# Side-chain replacements in a nanobody directed at ribosomal protein bS6

The site on small ribosomal subunit protein bS6, from the FCB group of bacteria, posed a problem of mixed chemistry. Its β-strands and adjoining loops placed aliphatic and aromatic side chains among charged ones, so a binder had to cover nonpolar surface while accommodating polar groups that would otherwise be hydrated. All structures were models, and every verdict on whether binding rose, fell or held steady came from computation rather than measurement.

Target sequence (possibly a single domain): MRTYETVLIWNSSLSEAELKAETGKVQQIVTDGDAELLGLDDWGRRQLAYPISKENEGVYHIVHWKGKTSVKDAIDKMLRINENCLRHLTLRQDRNTRMGSSNKPQAAQAGE

Starting nanobody (VHH): EVQLVESGGGLVQAGGSLRLSCVASGITLENTLIAWYRQPPGNERDWVATILGEQTRYADSVKGRFTVSRDNAKNTLYLQMNSLEPEDTATYYCWDFELEIWGQGTLVTVSS

The predicted pose of the binder on its target:
């Protein structure tokens, strides 16, 4: 079990109901898997620093969850084909060994 | 024309400190999701730290030792690295999530 953060930029044309539905798909994959939903950060609508698919705005959500790689793969698979998702990246956090460890984090890579 | 250029790497003794810079051109770093990654020799890239608006997030292995910051007037992202250990040896990259671009990297070597 590892802690993950899925960072999302949604199309700004989505209504609040549609945004909840889109993020709900990610949350549902987490709860349907053997995984734990830890929370959601809603950073809101913001101007993008550079246009994505001709969009100058997007909606940032961050889903915090804990689970196995199979759940990460399922989330990434759904987002890859999701037309409302302008960008996504799932970040794997290090194991929490801070309390007296010299152990170092496992490698993590950005998905494409 | 859009570039991210890292600098500040070098050779340092264990327990030492370094500050890395990531200077952006062709894009404004204000209010965009920017991250530091590192790639240890022969390994995959690991996530290190993220700055998103006023929020910062860190990998567990670097919490309390590394601090990310942004100087909007200089369009520059910083990574202050303290209490360095040999396992922090890596090429460090900055990454812009919205543009999906990497810098060229800067090498940090921590000798024991």
């Amino acid at each position: 079990m590892r802690t993950y953060e899925t960072v999302l930029i949604w199309n700004s044309s989505l209504s609040e109901a549609e945004l909840k539905a889109e993020t709900g798909k990610v949350q549902q994959i987490v709860t349907d898997g053997d995984a734990e939903l830890l929370g959601l950060d809603d950073w809101g609508r913001r101007q993008l620093a550079y246009p994505i698919s001709k969009e100058n705005e997007g909606v940032y959500h961050i889903v915090h969850w804990k689970g196995k790689t199979s759940v990460k793969d399922a989330i990434d698979k759904m987002l890859r084909i999701n037309e409302n998702c302008l960008r996504h990246l799932t970040l794997r956090q290090d194991r929490n060994t801070r309390m007296g460890s010299s152990n170092k984090p496992q490698a993590a890579q950005a998905g494409e | 024309e859009v570039q991210l250029v890292e600098s500040g790497g070098g050779l340092v003794q264990a327990g030492g400190s370094l500050r890395l810079s990531c200077v952006a051109s062709g894009i404004t770093l204000e209010n965009t999701l920017i991250a530091w990654y590192r790639q240890p020799p022969g390994n995959e890239r690991d996530w290190v730290a993220t700055i998103l608006g006023e929020q910062t997030r860190y990998a567990d292995s670097v919490k309390g030792r590394f601090t990310v910051s942004r100087d909007n007037a200089k369009n520059t992202l910083y990574l202050q690295m303290n209490s360095l250990e040999p396992e922090d040896t890596a090429t460090y990259y900055c990454w812009d999530f919205e543009l999906e671009i990497w810098g060229q990297g800067t090498l940090v070597t921590v000798s024991s």

Residues were numbered sequentially along each chain, without an antibody numbering scheme. Every replacement was made in the binder, and each variant was built from and compared with the incumbent, the best design up to that point.

## Variant 1

p.Gln55Asn + p.Glu98Leu was predicted to be tolerated, and the starting design remained the incumbent. In CDR3, Glu98 had hydrogen-bonded to target Tyr60 and the backbone of target Ala49. Leu98 gave up those bonds but lay against target Leu48 and Ala49, keeping a backbone bond to target Arg87. In CDR2, Asn55 sat more closely on target Trp43 than glutamine had. The pose shifted, binder Asn31 gained a backbone bond to target Ala49, and binder Phe97 left target Tyr60. These exchanges may have cancelled out.

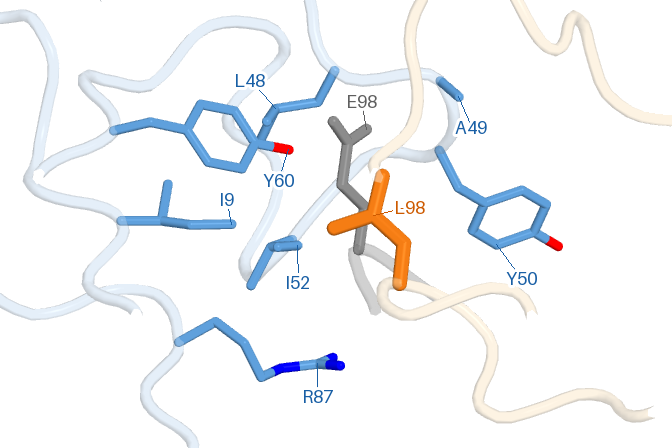
Close-up of p.Glu98Leu near target Leu48, Ala49, Tyr60 and Arg87, with the old side chain gray, the new one orange and target residues blue. In every panel, a dashed line is a polar contact in that particular model; only those that persist from model to model count as bonds in the text.

## Variant 2

p.Ala59Tyr left predicted binding about level and was not adopted. Ala59, in CDR2, had made no stable contact, whereas tyrosine reached target Gln93 and Asp94. The binder shifted, however, and its Ser61 lost a hydrogen bond to target Asp94, possibly offsetting the added surface.

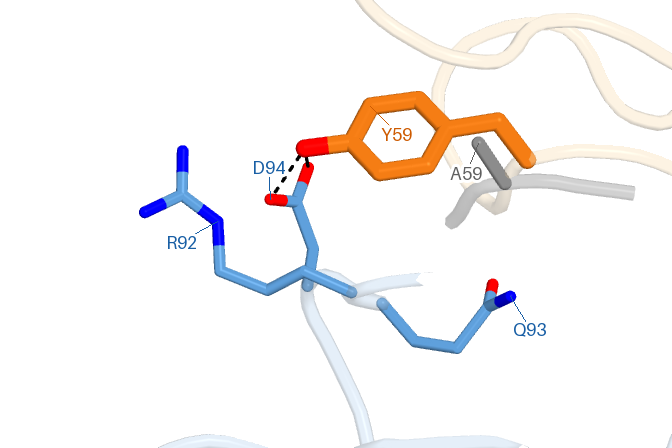
The p.Ala59Tyr replacement beside target Arg92, Gln93 and Asp94.

## Variant 3

p.Arg57Lys + p.Ala59Leu + p.Phe97Asn + p.Leu99Tyr produced a large predicted loss and was discarded. No reliable binding arrangement emerged. Previously, binder Arg57 had formed a salt bridge with target Glu5, Leu99 had rested on target Tyr50, and Phe97 had covered target Val7, Ile9, Tyr60, Arg87, His88 and Leu89. A small amide on that largely nonpolar patch was a plausible liability, but the four replacements could not be separated.

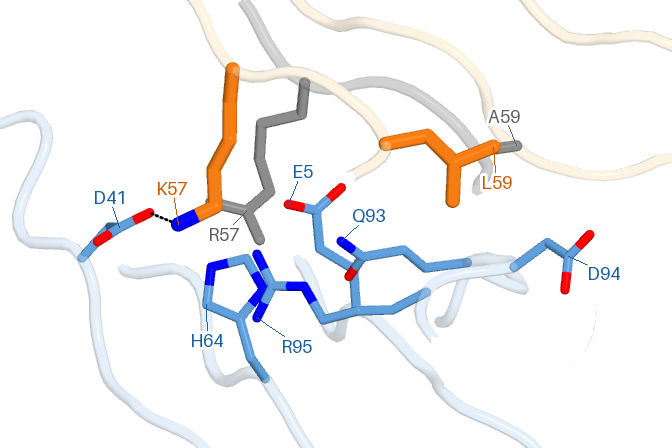
The p.Arg57Lys and p.Ala59Leu replacements with target Glu5, Asp41, His64, Gln93 and Asp94.

## Variant 4

p.Phe97Leu was expected to be a stronger binder and became the incumbent. Leucine retained contact with target Val7, Ile9, Arg87 and Leu89 while relinquishing Tyr60 and His88. Since the smaller side chain touched less of the target, the advantage probably lay in shape: a flexible, branched hydrocarbon may have settled among the aliphatic strand residues more easily than a rigid ring.

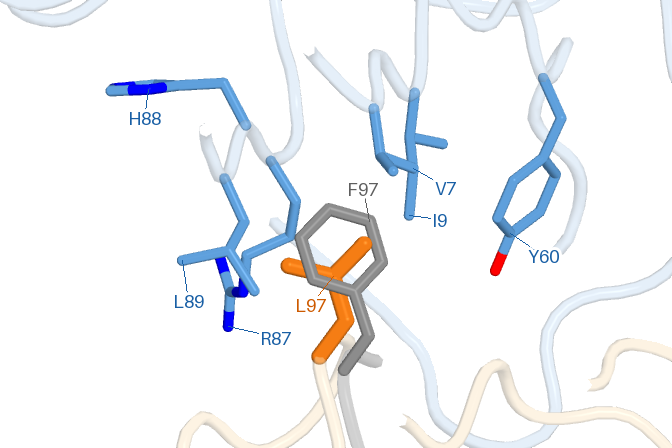
The p.Phe97Leu replacement among target Val7, Ile9, Tyr60, Arg87, His88 and Leu89.

## Variant 5

For p.Thr28Ile + p.Thr32Leu, the predicted effect was negative, and the incumbent stood. Both CDR1 threonines had only grazed target Ala49. Leu32 made firmer contact with it, while Ile28 had no consistent partner, and binder Arg57 lost its packing against target Glu5. Leaving an isoleucine unengaged may have been unhelpful, although neither replacement was tested alone.

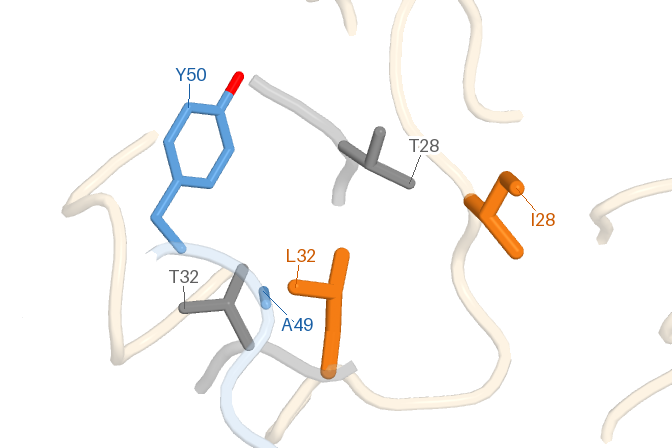
The p.Thr32Leu and p.Thr28Ile replacements near target Ala49 and Tyr50.

## Variant 6

p.Leu97Gln was predicted to be severely damaging and was rejected. The model no longer placed the binder with confidence. Glutamine is close to leucine in size, which pointed to polarity as the cause: an amide against target Val7, Ile9 and Leu89 would shed water with little prospect of replacement hydrogen bonds.

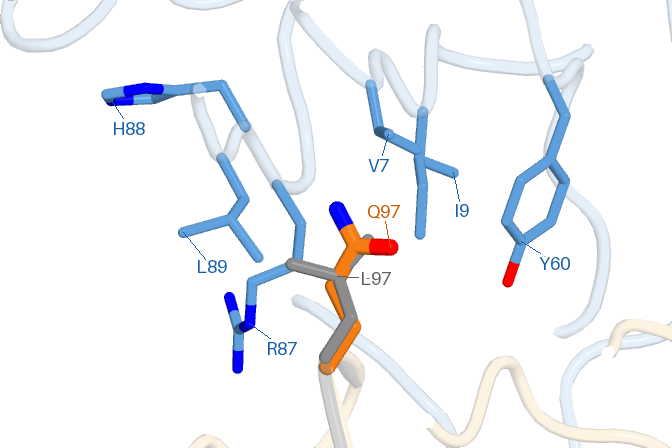
The p.Leu97Gln replacement with target Val7, Ile9, Arg87 and Leu89.

## Variant 7

The predicted effect of p.Ile27Leu was neutral, so isoleucine was kept. In the incumbent, this CDR1 residue had brushed target Tyr50, and leucine lay more fully against it. The closer contact brought no evident benefit, suggesting that either hydrophobic isomer could serve beside this target loop.

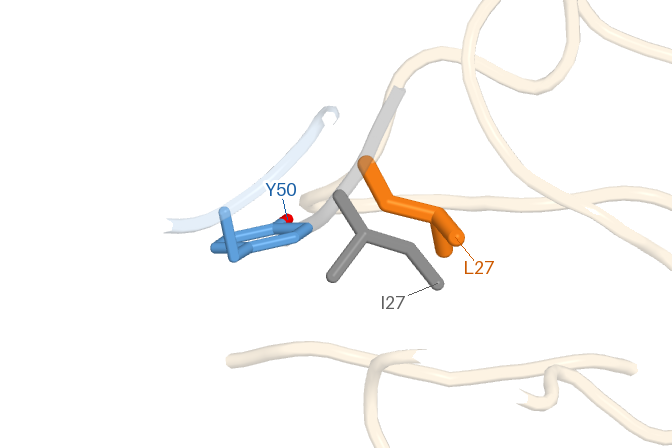
The p.Ile27Leu replacement next to target Tyr50.

## Variant 8

p.Leu52Glu was expected to be a much weaker binder and was dropped. Leu52, in CDR2, had fitted against target Trp43, Arg46 and Tyr60, and no dependable complex was obtained with glutamate. Although the nearby arginine offered a possible charge partner, the likely cost of putting a carboxylate against two aromatic side chains appeared to dominate.

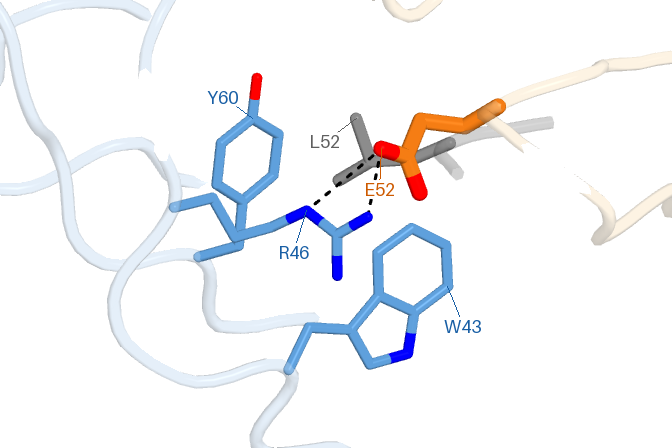
The p.Leu52Glu replacement with target Trp43, Arg46 and Tyr60.

## Variant 9

A large predicted loss followed p.Leu97Gly, and leucine stayed. The binder's placement was again uncertain. Glycine removed the side chain that had covered target Val7, Ile9 and Leu89, and it may also have loosened CDR3. Together with the glutamine result, this suggested that the position needed nonpolar bulk and that merely avoiding a polar group was insufficient.

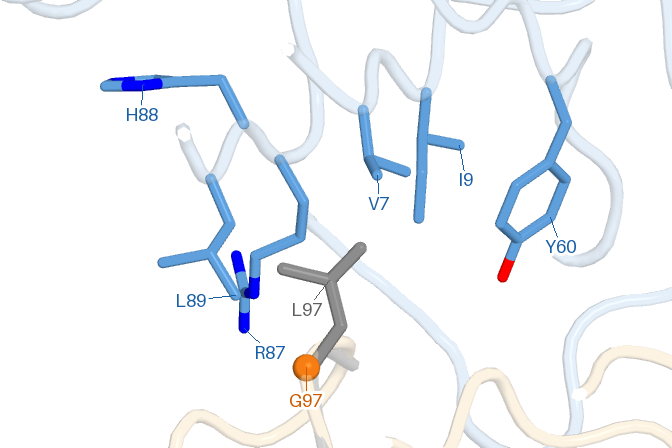
The p.Leu97Gly replacement laid onto the incumbent's pose, with target Val7, Ile9, Arg87 and Leu89.

## Variant 10

p.Gln55His + p.Glu98Gln was predicted to be advantageous, and the pair was carried forward. His55 kept the contact with target Trp43 and added hydrogen bonds to Trp43 and Arg46. Gln98 preserved glutamate's bonds to target Tyr60 and the Ala49 backbone, remained against target Leu48 and Ile52, and also packed against target Tyr50. A neutral amide might be cheaper to bury there than a carboxylate, although the credit could not be divided between the replacements.

Elsewhere, binder Asn31 and Tyr58 gained backbone bonds to target Ala49 and Gln93, respectively. Binder Leu33 left target Tyr60, Tyr37 left target Leu91, and Arg38 lost a salt bridge to target Asp94.

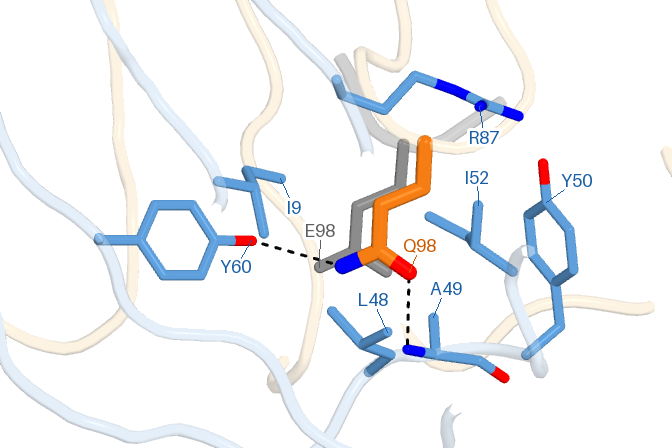
The p.Glu98Gln replacement with target Leu48, Ala49, Tyr50, Ile52, Tyr60 and Arg87.

## Variant 11

With p.Leu33Trp, the predicted effect was strongly negative, and the incumbent was retained. Leu33, in CDR1, had touched target Val7, whereas the indole also reached Tyr60, Leu89 and Leu91. Binder Glu100 gained a salt bridge to target Arg87, but framework Asp60 and Ser61 lost their hydrogen bonds to target Gln93 and Asp94. With these particular neighbours, the large ring may have been accommodated at the expense of that distant attachment.

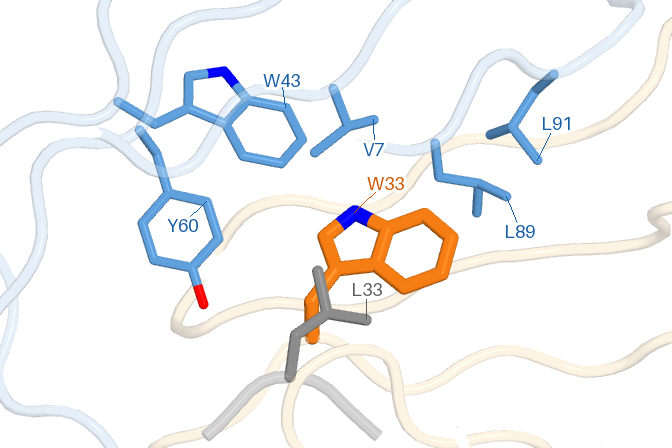
The p.Leu33Trp replacement with target Val7, Trp43, Tyr60, Leu89 and Leu91.

## Variant 12

p.Thr32Phe + p.Trp95Asn + p.Leu97Gln + p.Leu99Ser was predicted to be highly damaging and was not retained. The modelled complex was too uncertain to interpret. The replacements had enlarged binder residue 32 and removed hydrophobic CDR3 side chains from target Leu89 (Trp95), Ile9 and Leu89 (Leu97), and Tyr50 (Leu99). Gln97 alone had caused a large predicted loss in variant 6, so little could be inferred about the others.

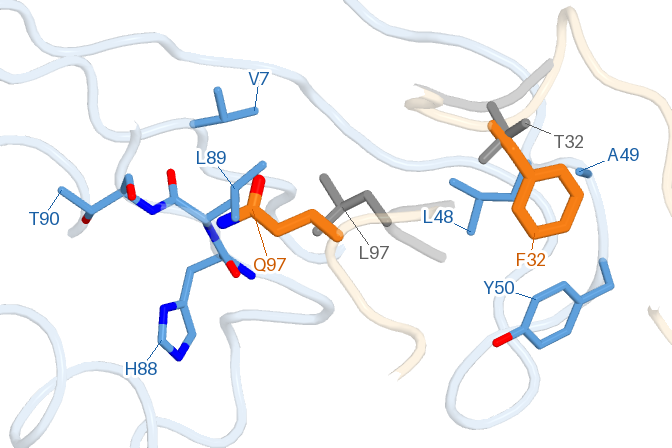
The p.Leu97Gln and p.Thr32Phe replacements laid onto the incumbent's pose, with target Val7, Ala49, Tyr50 and Leu89.

## Variant 13

p.Thr32Leu + p.Leu99Ser was expected to bind about as well as the incumbent, which stayed in place. Leu32 again settled on target Ala49. Ser99 still touched target Tyr50 and bonded to it through the backbone, suggesting that leucine was dispensable there. Among other exchanges, binder Arg38 regained its salt bridge to target Asp94, while Asn31 and His55 lost hydrogen bonds to target Ala49 and Arg46, respectively.

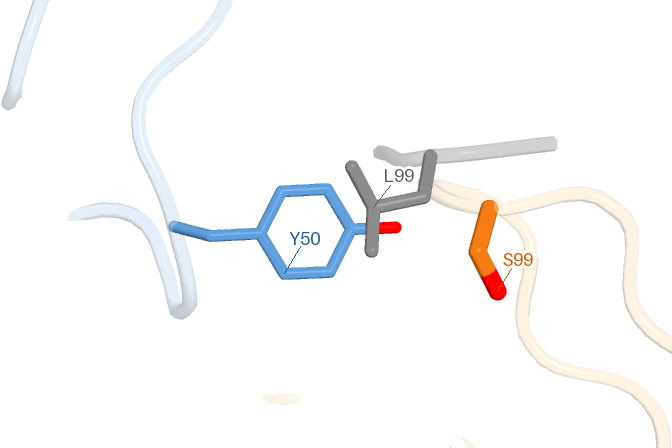
The p.Leu99Ser replacement beside target Tyr50.

## Variant 14

p.Arg57Lys + p.Leu99Pro gave a steep predicted loss and was set aside, with no credible docked structure. Arg57 had paired with target Glu5 and lain against target Trp43. Lysine kept the charge but lacked the flat guanidinium group suited to both roles. Proline may have distorted the CDR3 backbone beside target Tyr50. Either replacement, or both, could have been responsible.

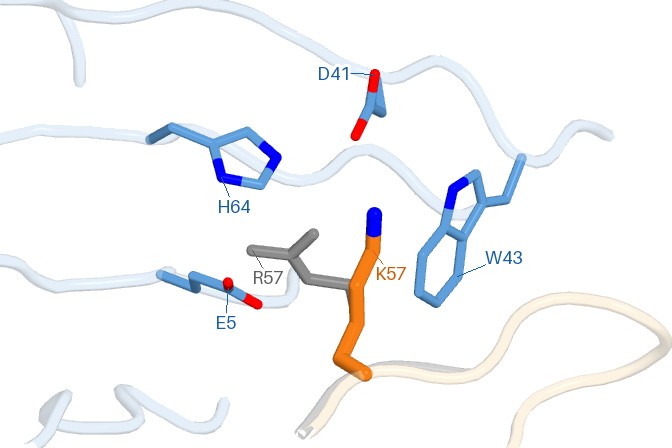
The p.Arg57Lys replacement laid onto the incumbent's pose, with target Glu5, Asp41, Trp43 and His64.

## Variant 15

p.Thr32Leu + p.Leu33Trp + p.Thr50Phe + p.Glu100Gln yielded a predicted gain, and all four entered the incumbent. Leu32 met target Ala49, and Trp33 covered target Val7 and Tyr60. In CDR2, Thr50 had scarcely reached target Leu91, whereas Phe50 spanned Leu91 and Trp43. Gln100 touched target Arg87 more lightly than glutamate had.

Binder Asn31 lost its backbone bond to target Ala49. Binder Glu85 formed a salt bridge with target Arg98, while like charges approached each other at binder Arg65 and target Arg98, and at binder Asp60 and target Asp94.

The contrast with variant 11 showed that the effect of Trp33 depended on context. Trp33 and Phe50 may together have formed a better-fitting aromatic surface, but that pairing was not isolated.

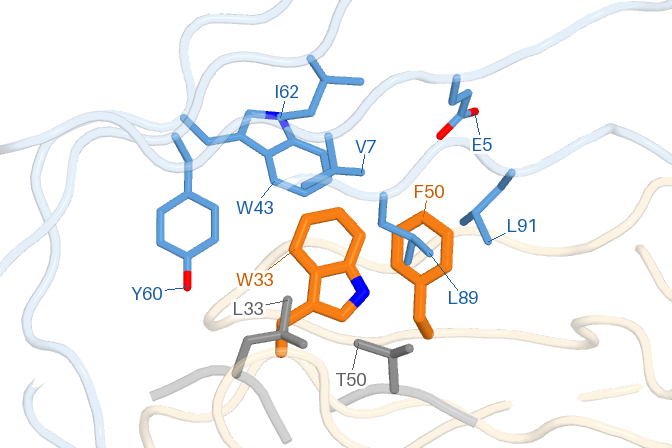
The p.Leu33Trp and p.Thr50Phe replacements with target Val7, Trp43, Tyr60, Leu89 and Leu91.

## Variant 16

p.Ile27Lys was expected to be a far weaker binder and was rejected. Ile27 had rested on target Ala49, while lysine lay against target Tyr50, and binder Asp60 lost a backbone bond to target Asp94. Given the earlier tolerance of leucine, a charge seemed unsuitable here, although the contacts did not fully explain the size of the effect.

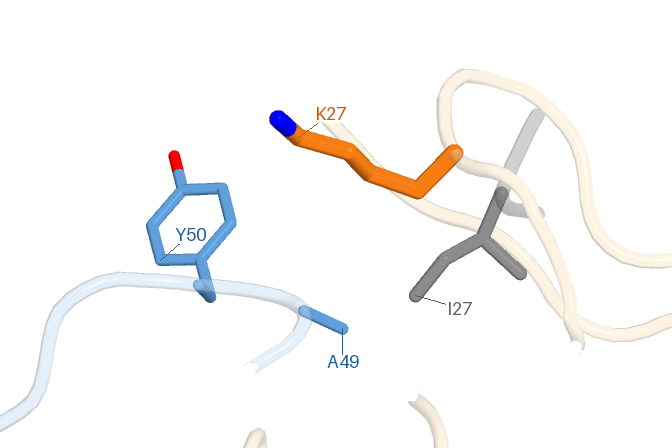
The p.Ile27Lys replacement near target Ala49 and Tyr50.

## Variant 17

The predicted effect of p.Asn31Leu was positive, and it was adopted. Asn31, in CDR1, had touched target Gln47 and Ala49, and leucine extended this contact to Leu48. Replacing an amide that made no hydrogen bond to the target with hydrocarbon plausibly improved burial of this stretch. Both the salt bridge and the like-charge approach involving target Arg98 disappeared.

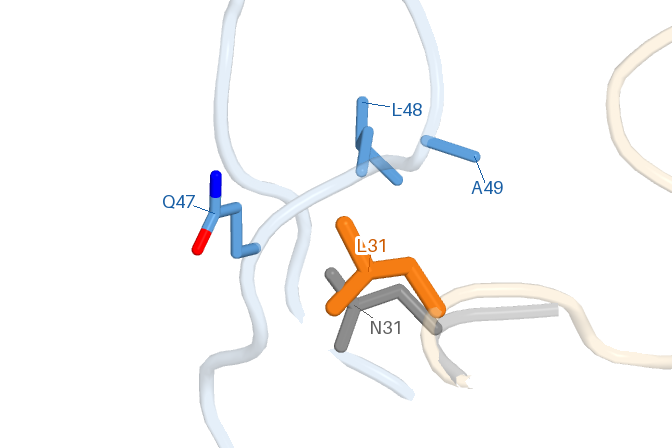
The p.Asn31Leu replacement along target Gln47, Leu48 and Ala49.

## Variant 18

p.Phe50Gln caused a large predicted loss, so phenylalanine remained. Glutamine still reached target Trp43 but no longer covered Leu91. The pose moved and binder Ser61 lost its backbone bond to target Asp94, while Trp47 gained contact with target Gln93 and Gln98 gained a backbone bond to target Tyr50. The result suggested that, in this background, the ring spanning target Trp43 and Leu91 helped seat the binder.

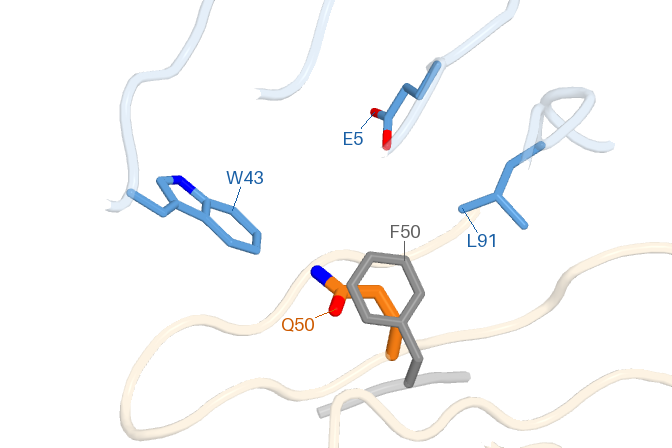
The p.Phe50Gln replacement with target Glu5, Trp43 and Leu91.

## The resulting design

Variant 17 was the best design overall, with a confidently modelled interface and much stronger predicted binding than the start. It carried p.Asn31Leu + p.Thr32Leu + p.Leu33Trp + p.Thr50Phe + p.Gln55His + p.Phe97Leu + p.Glu98Gln + p.Glu100Gln.

Final sequence: EVQLVESGGGLVQAGGSLRLSCVASGITLELLWIAWYRQPPGNERDWVAFILGEHTRYADSVKGRFTVSRDNAKNTLYLQMNSLEPEDTATYYCWDLQLQIWGQGTLVTVSS

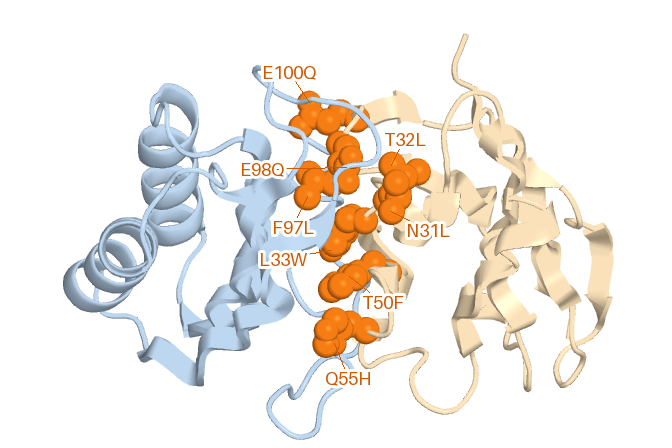
The whole final complex, with the target pale blue, the binder pale orange and side chains that differ from the start as orange spheres.

## What the predictions favored at this site

The predictions favored hydrophobic coverage of the target's strands. The clearest preferences were for binder Leu97 by target Ile9 and Arg87, Leu52 against target Trp43 and Tyr60, and Phe50 across target Trp43 and Leu91. Trp33 covered target Val7, Tyr60, Leu89 and Leu91, but was favored only alongside the other replacements of variant 15. Along target Gln47 to Tyr50, aliphatic side chains suited binder positions 27 and 31.

Polar groups accompanied this core where they had partners: binder Gln98 with target Tyr60 and the Ala49 backbone, His55 with target Arg46, and Arg57 with target Glu5 and Asp41. Framework Asp60 and Ser61 held target Gln93 and Asp94, and bonds there were lost in several variants predicted to be weaker, as well as in one neutral variant.

The predictions argued against glutamine or glycine at binder position 97, glutamate at 52, glutamine at 50 and lysine at 27. Lysine at 57 and proline at 99 were suspect, but were tested only in combinations. Added contact alone did not ensure a predicted gain, and large side chains were best judged together with their neighbours.